Student: What surface does this minibinder cover on its target, a DUF2750 domain-containing protein?

The target sequence is: MTKLTSDIESNLNLFIEETKQTKLVWGLKNEDGWLACDSTEFENSEVMPFWSSKEDAELHNVEEWADFEVLEIPLDIFAEDWLLTLAEDGVLVGTNWNATLEGKEMEPSDLAKLYVK

The starting binder, 66 residues long, is: QFLSSSSYLAYLALIEEIERAAAGRRPLRPISDTPAARARLLRAAREGPASFRIRIYRPRSRARRR

Computed backbone of the complex, before any changes:
Amino acid sequence: MTKLTSDIESNLNLFIEETKQTKLVWGLKNEDGWLACDSTEFENSEVMPFWSSKEDAELHNVEEWADFEVLEIPLDIFAEDWLLTLAEDGVLVGTNWNATLEGKEMEPSDLAKLYVK
Amino acid sequence: QFLSSSSYLAYLALIEEIERAAAGRRPLRPISDTPAARARLLRAAREGPASFRIRIYRPRSRARRR
């Protein structure tokens, strides 16, 4: 049962809390790579969405995204490799998008900063 | 409590590295700030992958930094 709501900031806070607790981040991957989509907030920008629980990511591997599977990424690898690589490539990060794909989009460095408050 | 003192300093250095990796890229330009325009783009992403693309992204390998 999903914990995600229409309160986008609450979903972001949940992302930080759950990933700190479990040390896992979840994304969508198929044999060709990981899913990214166009930003709904910024022109000419791509966003890669991530979730803080498997169950919440599983809201999304359906319909047109059914070819993807939900896979975990260790939090240290996420911060050390993923956020750096996404920043180099100009790809934003999405956190805990709800069932209607509403959610926060941010620069990788801004997400990283939330872990050291 | 999340980080020891030495891990904390290493993490701050990582944040700076991530910021530098993004330096020189174009500033983000917001799409129209009306809720209706944003809602249209979100619906297109969900309903029409051909018109609002699902993209395959592969993280690049890299050598360990010095």

Tutor: It covers a broad, largely acidic surface with several nonpolar patches. The binder's first helix lies across target L83, L84, A112 and V116. The following loop runs along target E41 to E43, the second helix sits by target T40 and L101, and a short strand pairs with the target backbone at W34 and A36. All the structures and binding effects we discuss are computed rather than measured.

Student: What happens when the binder takes the substitutions I31R and S61R?

Tutor: Predicted affinity is higher, and this mutant becomes the running best. In the binder's loop, R31 keeps isoleucine's contacts with target T40 to E43 and adds hydrogen bonds to the backbone of target S39 and F42. Binder R61 only grazes target D81, while binder R38 and R46 gain contacts. The new hydrogen bonds may matter, but the two substitutions are not separated here.

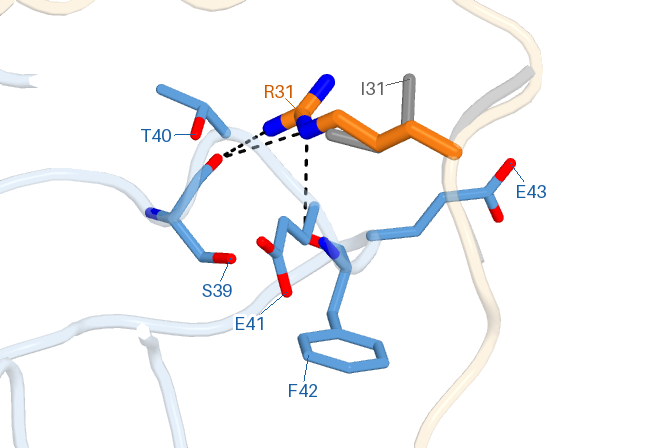
I31R beside target S39 to E43, with the old side chain gray, the new one orange and target residues blue. Throughout, dashed lines are the polar contacts of just the one model drawn; the text goes by what most predictions agree on, which may be fewer bonds.

Student: What if that new R31 becomes glutamine, R31Q?

Tutor: The prediction is about the same, so R31 stays. Glutamine also hydrogen-bonds to the backbone of target S39 and F42, which suggests that this position has no particular need for a positive charge.

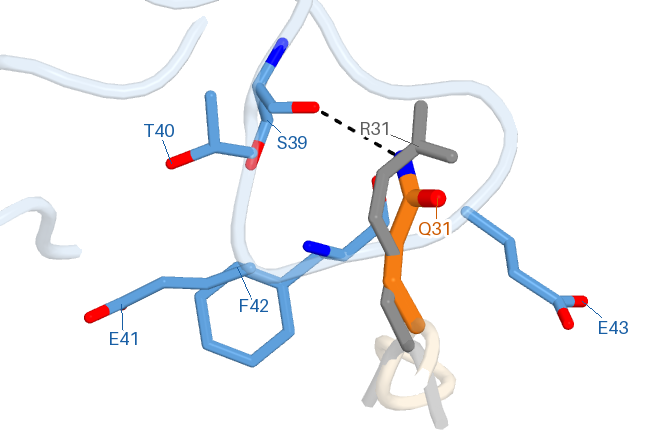
R31Q alongside target S39 to E43.

Student: How about R25G, R31I, F52Y and I54V together?

Tutor: This mutant underperforms in silico and is dropped. Glycine removes binder R25's hydrogen bond to the target E88 backbone and its packing against target D89 and G90. I31 gives up the bonds to target S39 and F42. Y52 only skims the target where F52 rests against target L35 and W65, while V54 still meets target F68. Any of these losses in the binder's loops could contribute.

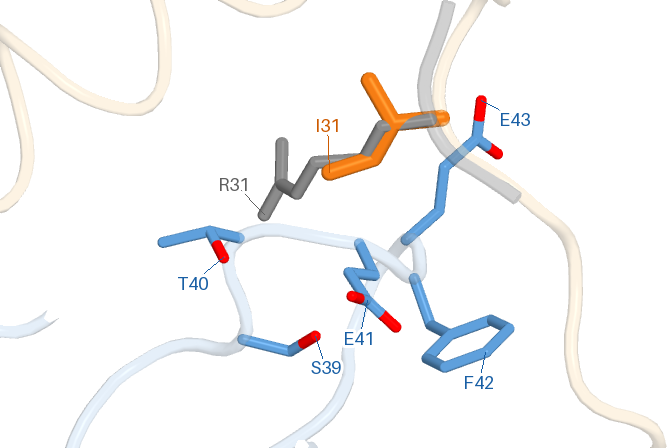
R31I with target S39 to E43.

Student: And L28P with R38I?

Tutor: The predicted effect is neutral, and neither is kept. Proline in the binder's loop retains target F42 and E107 but loses L92. In the second helix, I38 hardly reaches target T40, whose backbone R38 hydrogen-bonds to. Those contacts appear dispensable, though a new backbone hydrogen bond from binder R60 to target T85 may compensate.

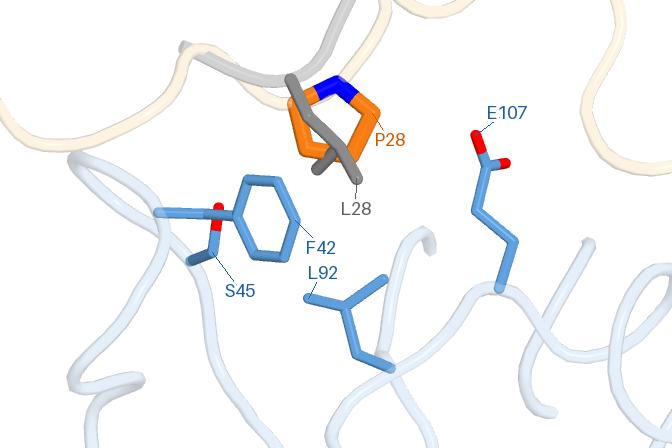
L28P among target F42, S45, L92 and E107.

Student: What does R60Q do?

Tutor: It leaves predicted affinity essentially unchanged, so R60 remains. This loop arginine forms a salt bridge with target E88, whereas glutamine finds no lasting partner. Salt bridges exposed to water often contribute little, which may be the case here.

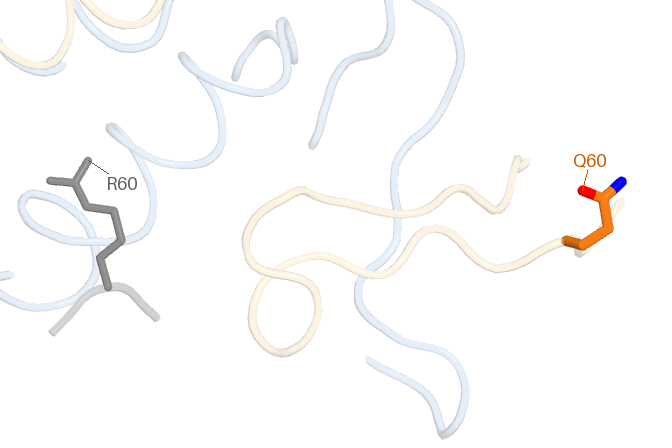
R60Q, with the old binder laid onto the new pose and no target residue near enough to draw.

Student: Does R46K make a difference?

Tutor: It ties with the running best, which stays as it is. Lysine keeps this loop's contact with target L101 but loses the packing against target W65 and the hydrogen bonds to target H60 and E64. The contacts do not explain why so much can go at no apparent cost.

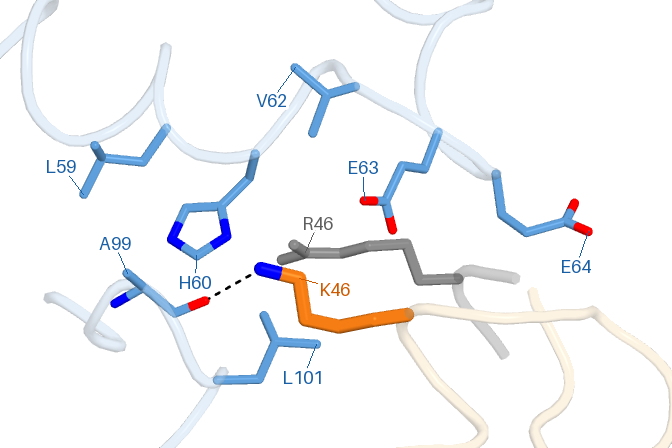
R46K near target H60, E63, E64 and L101.

Student: What about I18V?

Tutor: It is expected to hurt, and I18 is retained. From the binder's first helix, isoleucine nestles among target L83, L84, P108 and S109. The valine mutant cannot be placed reliably on the target, so its contacts are unknown. Valine is one carbon smaller, and a reasonable inference is that it underfills this mostly nonpolar pocket.

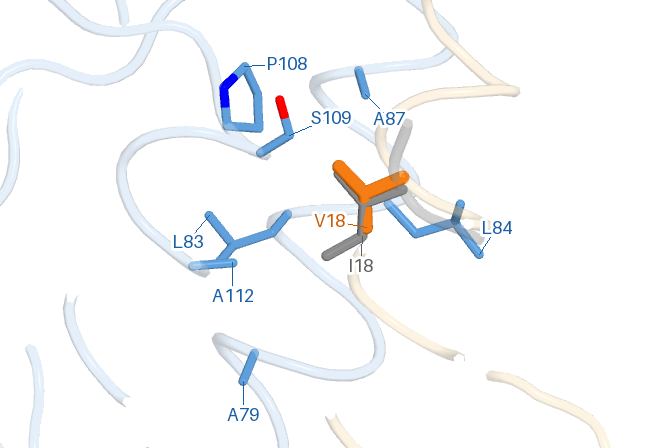
I18V surrounded by target L83, L84, P108 and S109.

Student: How does the charge reversal E47K fare?

Tutor: It makes no appreciable difference in silico and is not adopted. Binder loop residue E47 sits near the like charge of target E63. Lysine removes that pairing but only brushes target E63 and E64, and binder R46 loses its backbone bond to target E64. Any relief from repulsion seems small or offset.

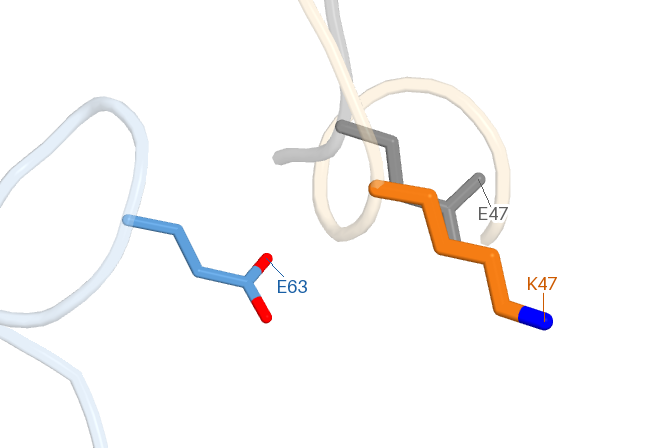
E47K near target E63, with the old binder laid onto the new pose.

Student: What comes of Y8N, R31H, Y57D and P59V?

Tutor: Predicted affinity is lower, so all are discarded. There is no trustworthy model of this complex. In the running best, binder Y8 touches target V116, R31 grips the target loop around F42, P59 meets target W82, and Y57 lies against target W34, M48, L86, D89 and V91. Aspartate in that largely nonpolar site, beside another acid, is a plausible culprit, but it is not tested alone.

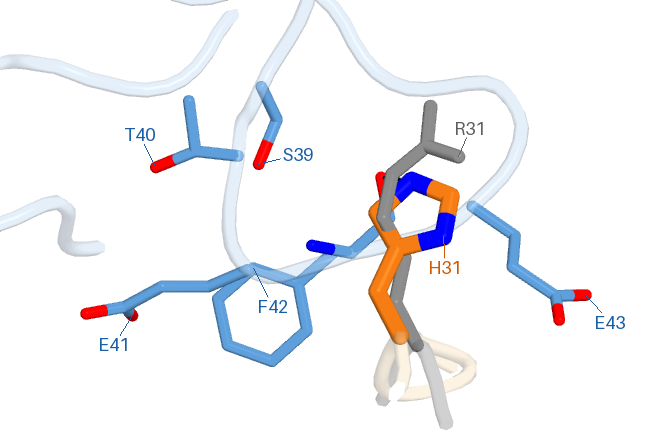
R31H next to target S39 to E43.

Student: And R29S combined with P59A?

Tutor: The predicted effect is strongly negative, and the running best stands. Binder R29 has a salt bridge and a backbone hydrogen bond with target E43, and binder P59 rests on target W82. The mutant's placement is too uncertain to read, but serine cannot form a salt bridge, and alanine may loosen a loop that proline stiffens. Either or both could be responsible.

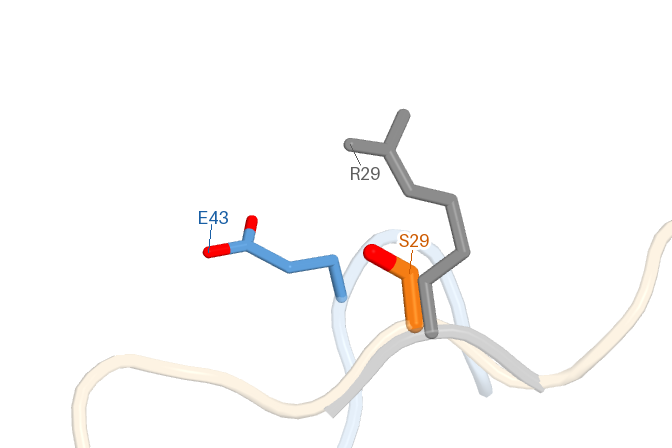
R29S beside target E43.

Student: What about I18Y and A21S?

Tutor: This mutant is far inferior by the score and is rejected. It has no dependable pose, so the explanation is inference. Both positions face the target from the first helix: tyrosine may overfill the pocket by target L83 and P108, and serine adds a polar group where alanine fits against target A87 and E88. Taken with I18V, this suggests that binder position 18 needs a close fit.

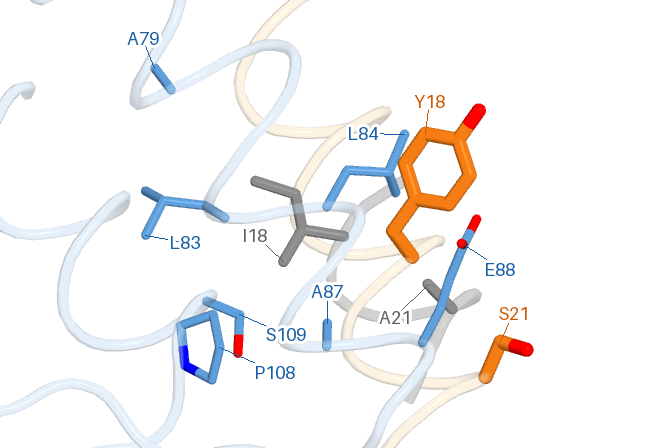
I18Y and A21S laid onto the earlier design's pose, near target L83, L84, A87, E88 and P108.

Student: How do S6R, Y11F, A45K and R65L turn out?

Tutor: Together they outperform the running best in silico, and all are carried forward. In the second helix, A45 scarcely contacts the target, whereas K45 reaches target T40, W97 and L101 and forms a salt bridge with E105. Binder F11 keeps the packing against target A112, Y115 and V116 without tyrosine's hydrogen bond. Binder R6 has no stable partner, and L65 grazes target W82. K45 shows the clearest gain in contacts, but its share is not isolated.

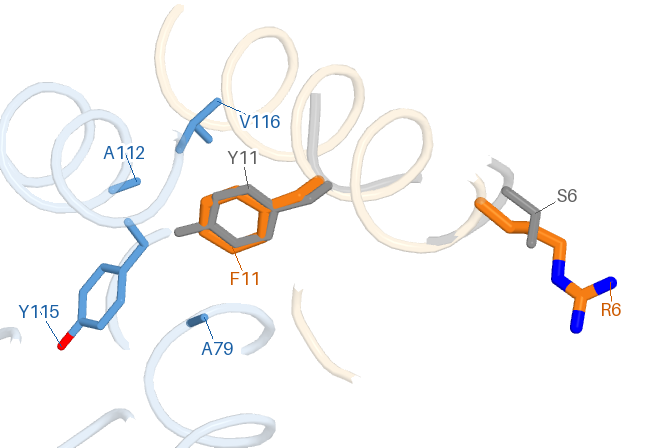
Y11F and S6R with target A79, A112, Y115 and V116.

Student: From there, what do L28P, K45A, I54L and L65R do?

Tutor: They lower predicted affinity, and none is kept. A45 gives up lysine's packing and its salt bridge to target E105, and P28 again loses target L92. L54 trades target W65 for F68, while R65 swaps a faint contact with target W82 for one with D81. Since L28P is tolerated in another combination, K45A is a likelier suspect, though unproven.

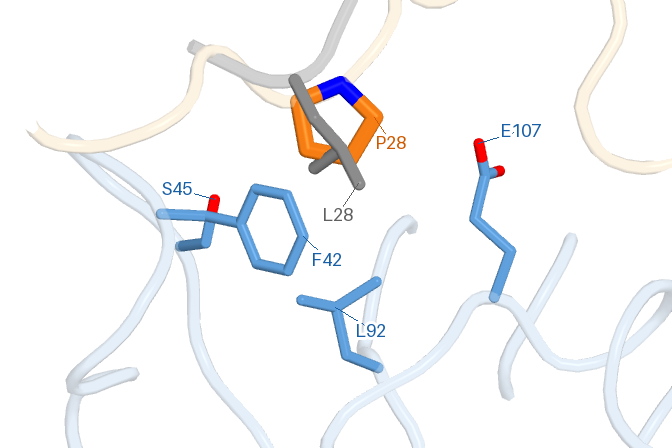
L28P facing target F42, S45, L92 and E107.

Student: What about L12I, A21N, F52D and L65Y?

Tutor: This set is expected to hurt badly and is left behind. In the running best, binder L12 touches target V116, A21 fits against target A87 and E88, F52 meets target C37, and L65 brushes target W82. No reliable pose emerges for the mutant. Asparagine may crowd the helix contact, or aspartate may be repelled by the acidic surface.

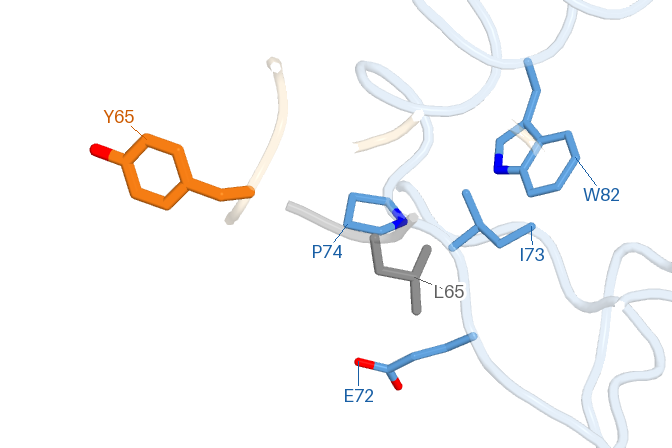
L65Y laid onto the earlier design's pose, near target E72, I73, P74 and W82.

Student: And S5G alone?

Tutor: Predicted affinity holds level, and S5 stays. Neither residue steadily contacts the target from this loop. Binder K45 loses target T40 and its salt bridge to target E105 without a penalty, which cautions against crediting that bridge for the earlier gain.

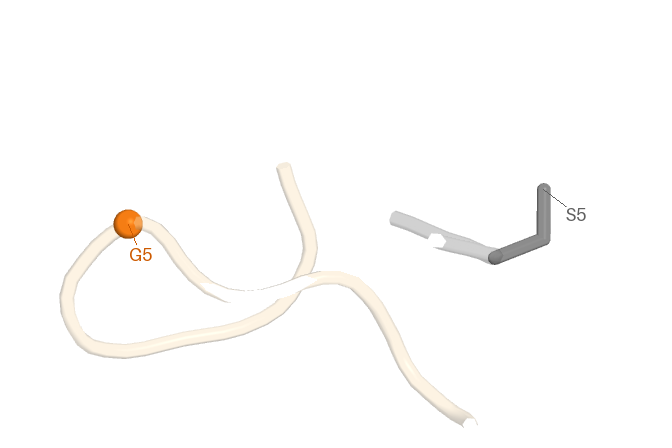
S5G, with the old binder laid onto the new pose and no target residue within drawing range.

Student: What follows from A10E, S51G, R58Q and A63V?

Tutor: The predicted effect is positive, making this the running best. In the binder's tail, V63 packs against target D81 and W82, where alanine has no steady contact. Q58 loses arginine's salt bridge to target D32 but keeps the hydrogen bond to its backbone. G51 just reaches target D38, and E10, in the first helix, makes no lasting contact. Added packing, including binder P59 against target T85, may account for the gain.

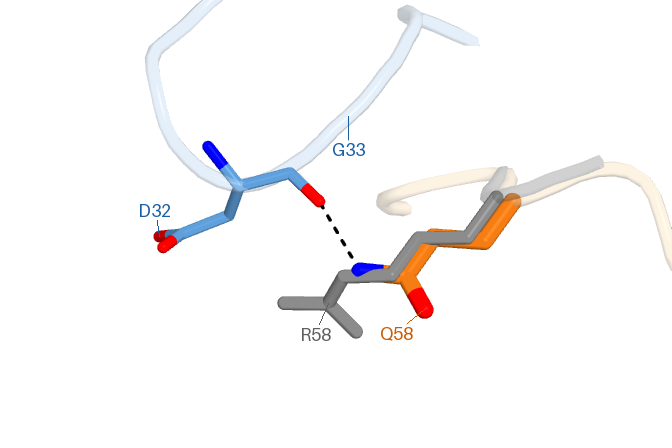
R58Q beside target D32 and G33.

Student: What does P35E do?

Tutor: It is expected to help, and it joins the running best. P35 has no steady target contact, and glutamate lands near the like charge of target E43, so its own contacts do not explain the result. Replacing proline may let the second helix settle differently: binder A39 and R40 now meet target T40, and R40 forms a salt bridge with target E41, although binder L42 and K45 lose contacts.

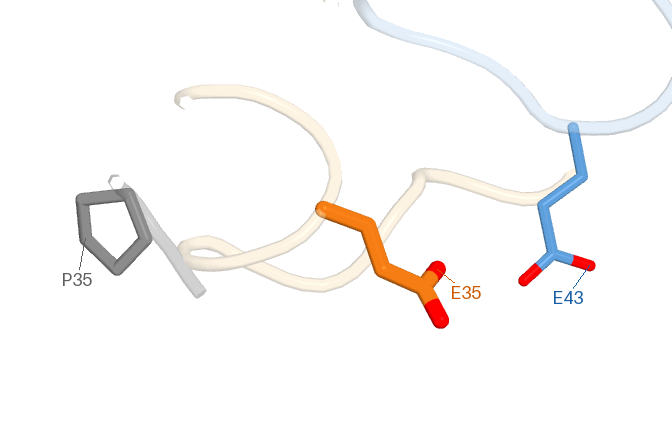
P35E near target E43, with the old binder laid onto the new pose.

Student: And F52H?

Tutor: It is superior by the score and is kept. Phenylalanine in this loop packs against target C37 and D38, while histidine only grazes D38, so the benefit may be indirect. Binder P49 now rests on target D38, and binder R46 leaves target H60 and L101 for packing with target E63 and a salt bridge with E64.

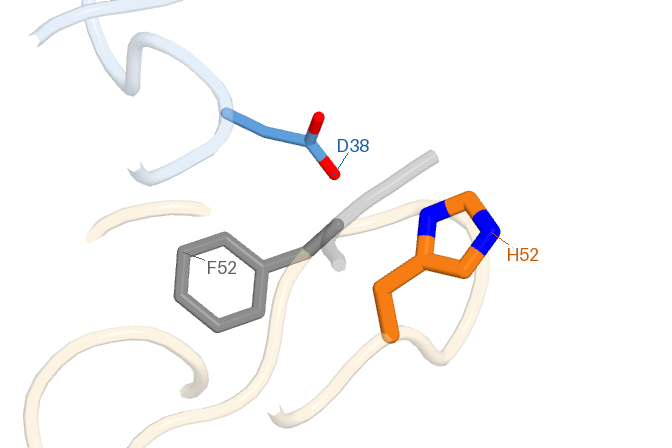
F52H near target D38, with the old binder laid onto the new pose.

Student: Which design is best overall?

Tutor: The F52H mutant, whose predicted affinity is far higher than the starting binder's and whose interface is modelled with confidence. It carries S6R, A10E, Y11F, I31R, P35E, A45K, S51G, F52H, R58Q, S61R, A63V and R65L.

Its sequence is: QFLSSRSYLEFLALIEEIERAAAGRRPLRPRSDTEAARARLLRAKREGPAGHRIRIYQPRRRVRLR

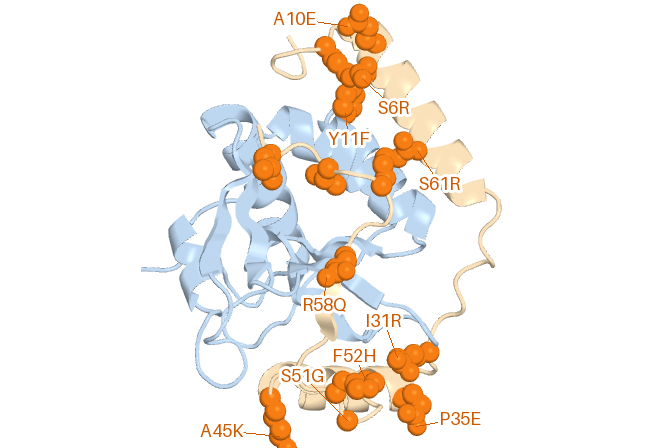
The final complex, with the target pale blue, the binder pale orange and side chains that differ from the start as orange spheres.

Student: So what does this target want from a binder?

Tutor: The predictions favor a closely fitting nonpolar face on the first helix. The best evidence is for isoleucine at binder position 18, against target L83, L84 and P108. Around it, the favored designs have an aromatic ring at 11 and a small alanine at 21.

In the following binder loop, they have a hydrogen-bond donor at 31, either arginine or glutamine, and retain R25 and R29. Binder Y57 covers target M48 and L86 from the paired strand, while P59 and V63 cover target W82. Support for most of these comes from combined substitutions, so their individual importance is less certain. Single substitutions favor glutamate over proline at binder position 35 and histidine over phenylalanine at 52.

The predictions argue against resizing binder I18, and against combinations that enlarge A21, put aspartate at 52 or 57, or remove R29 and P59. Positive charge alone is not reliably rewarded on this acidic surface, so the favored approach is to preserve close packing and backbone hydrogen bonds before adding salt bridges.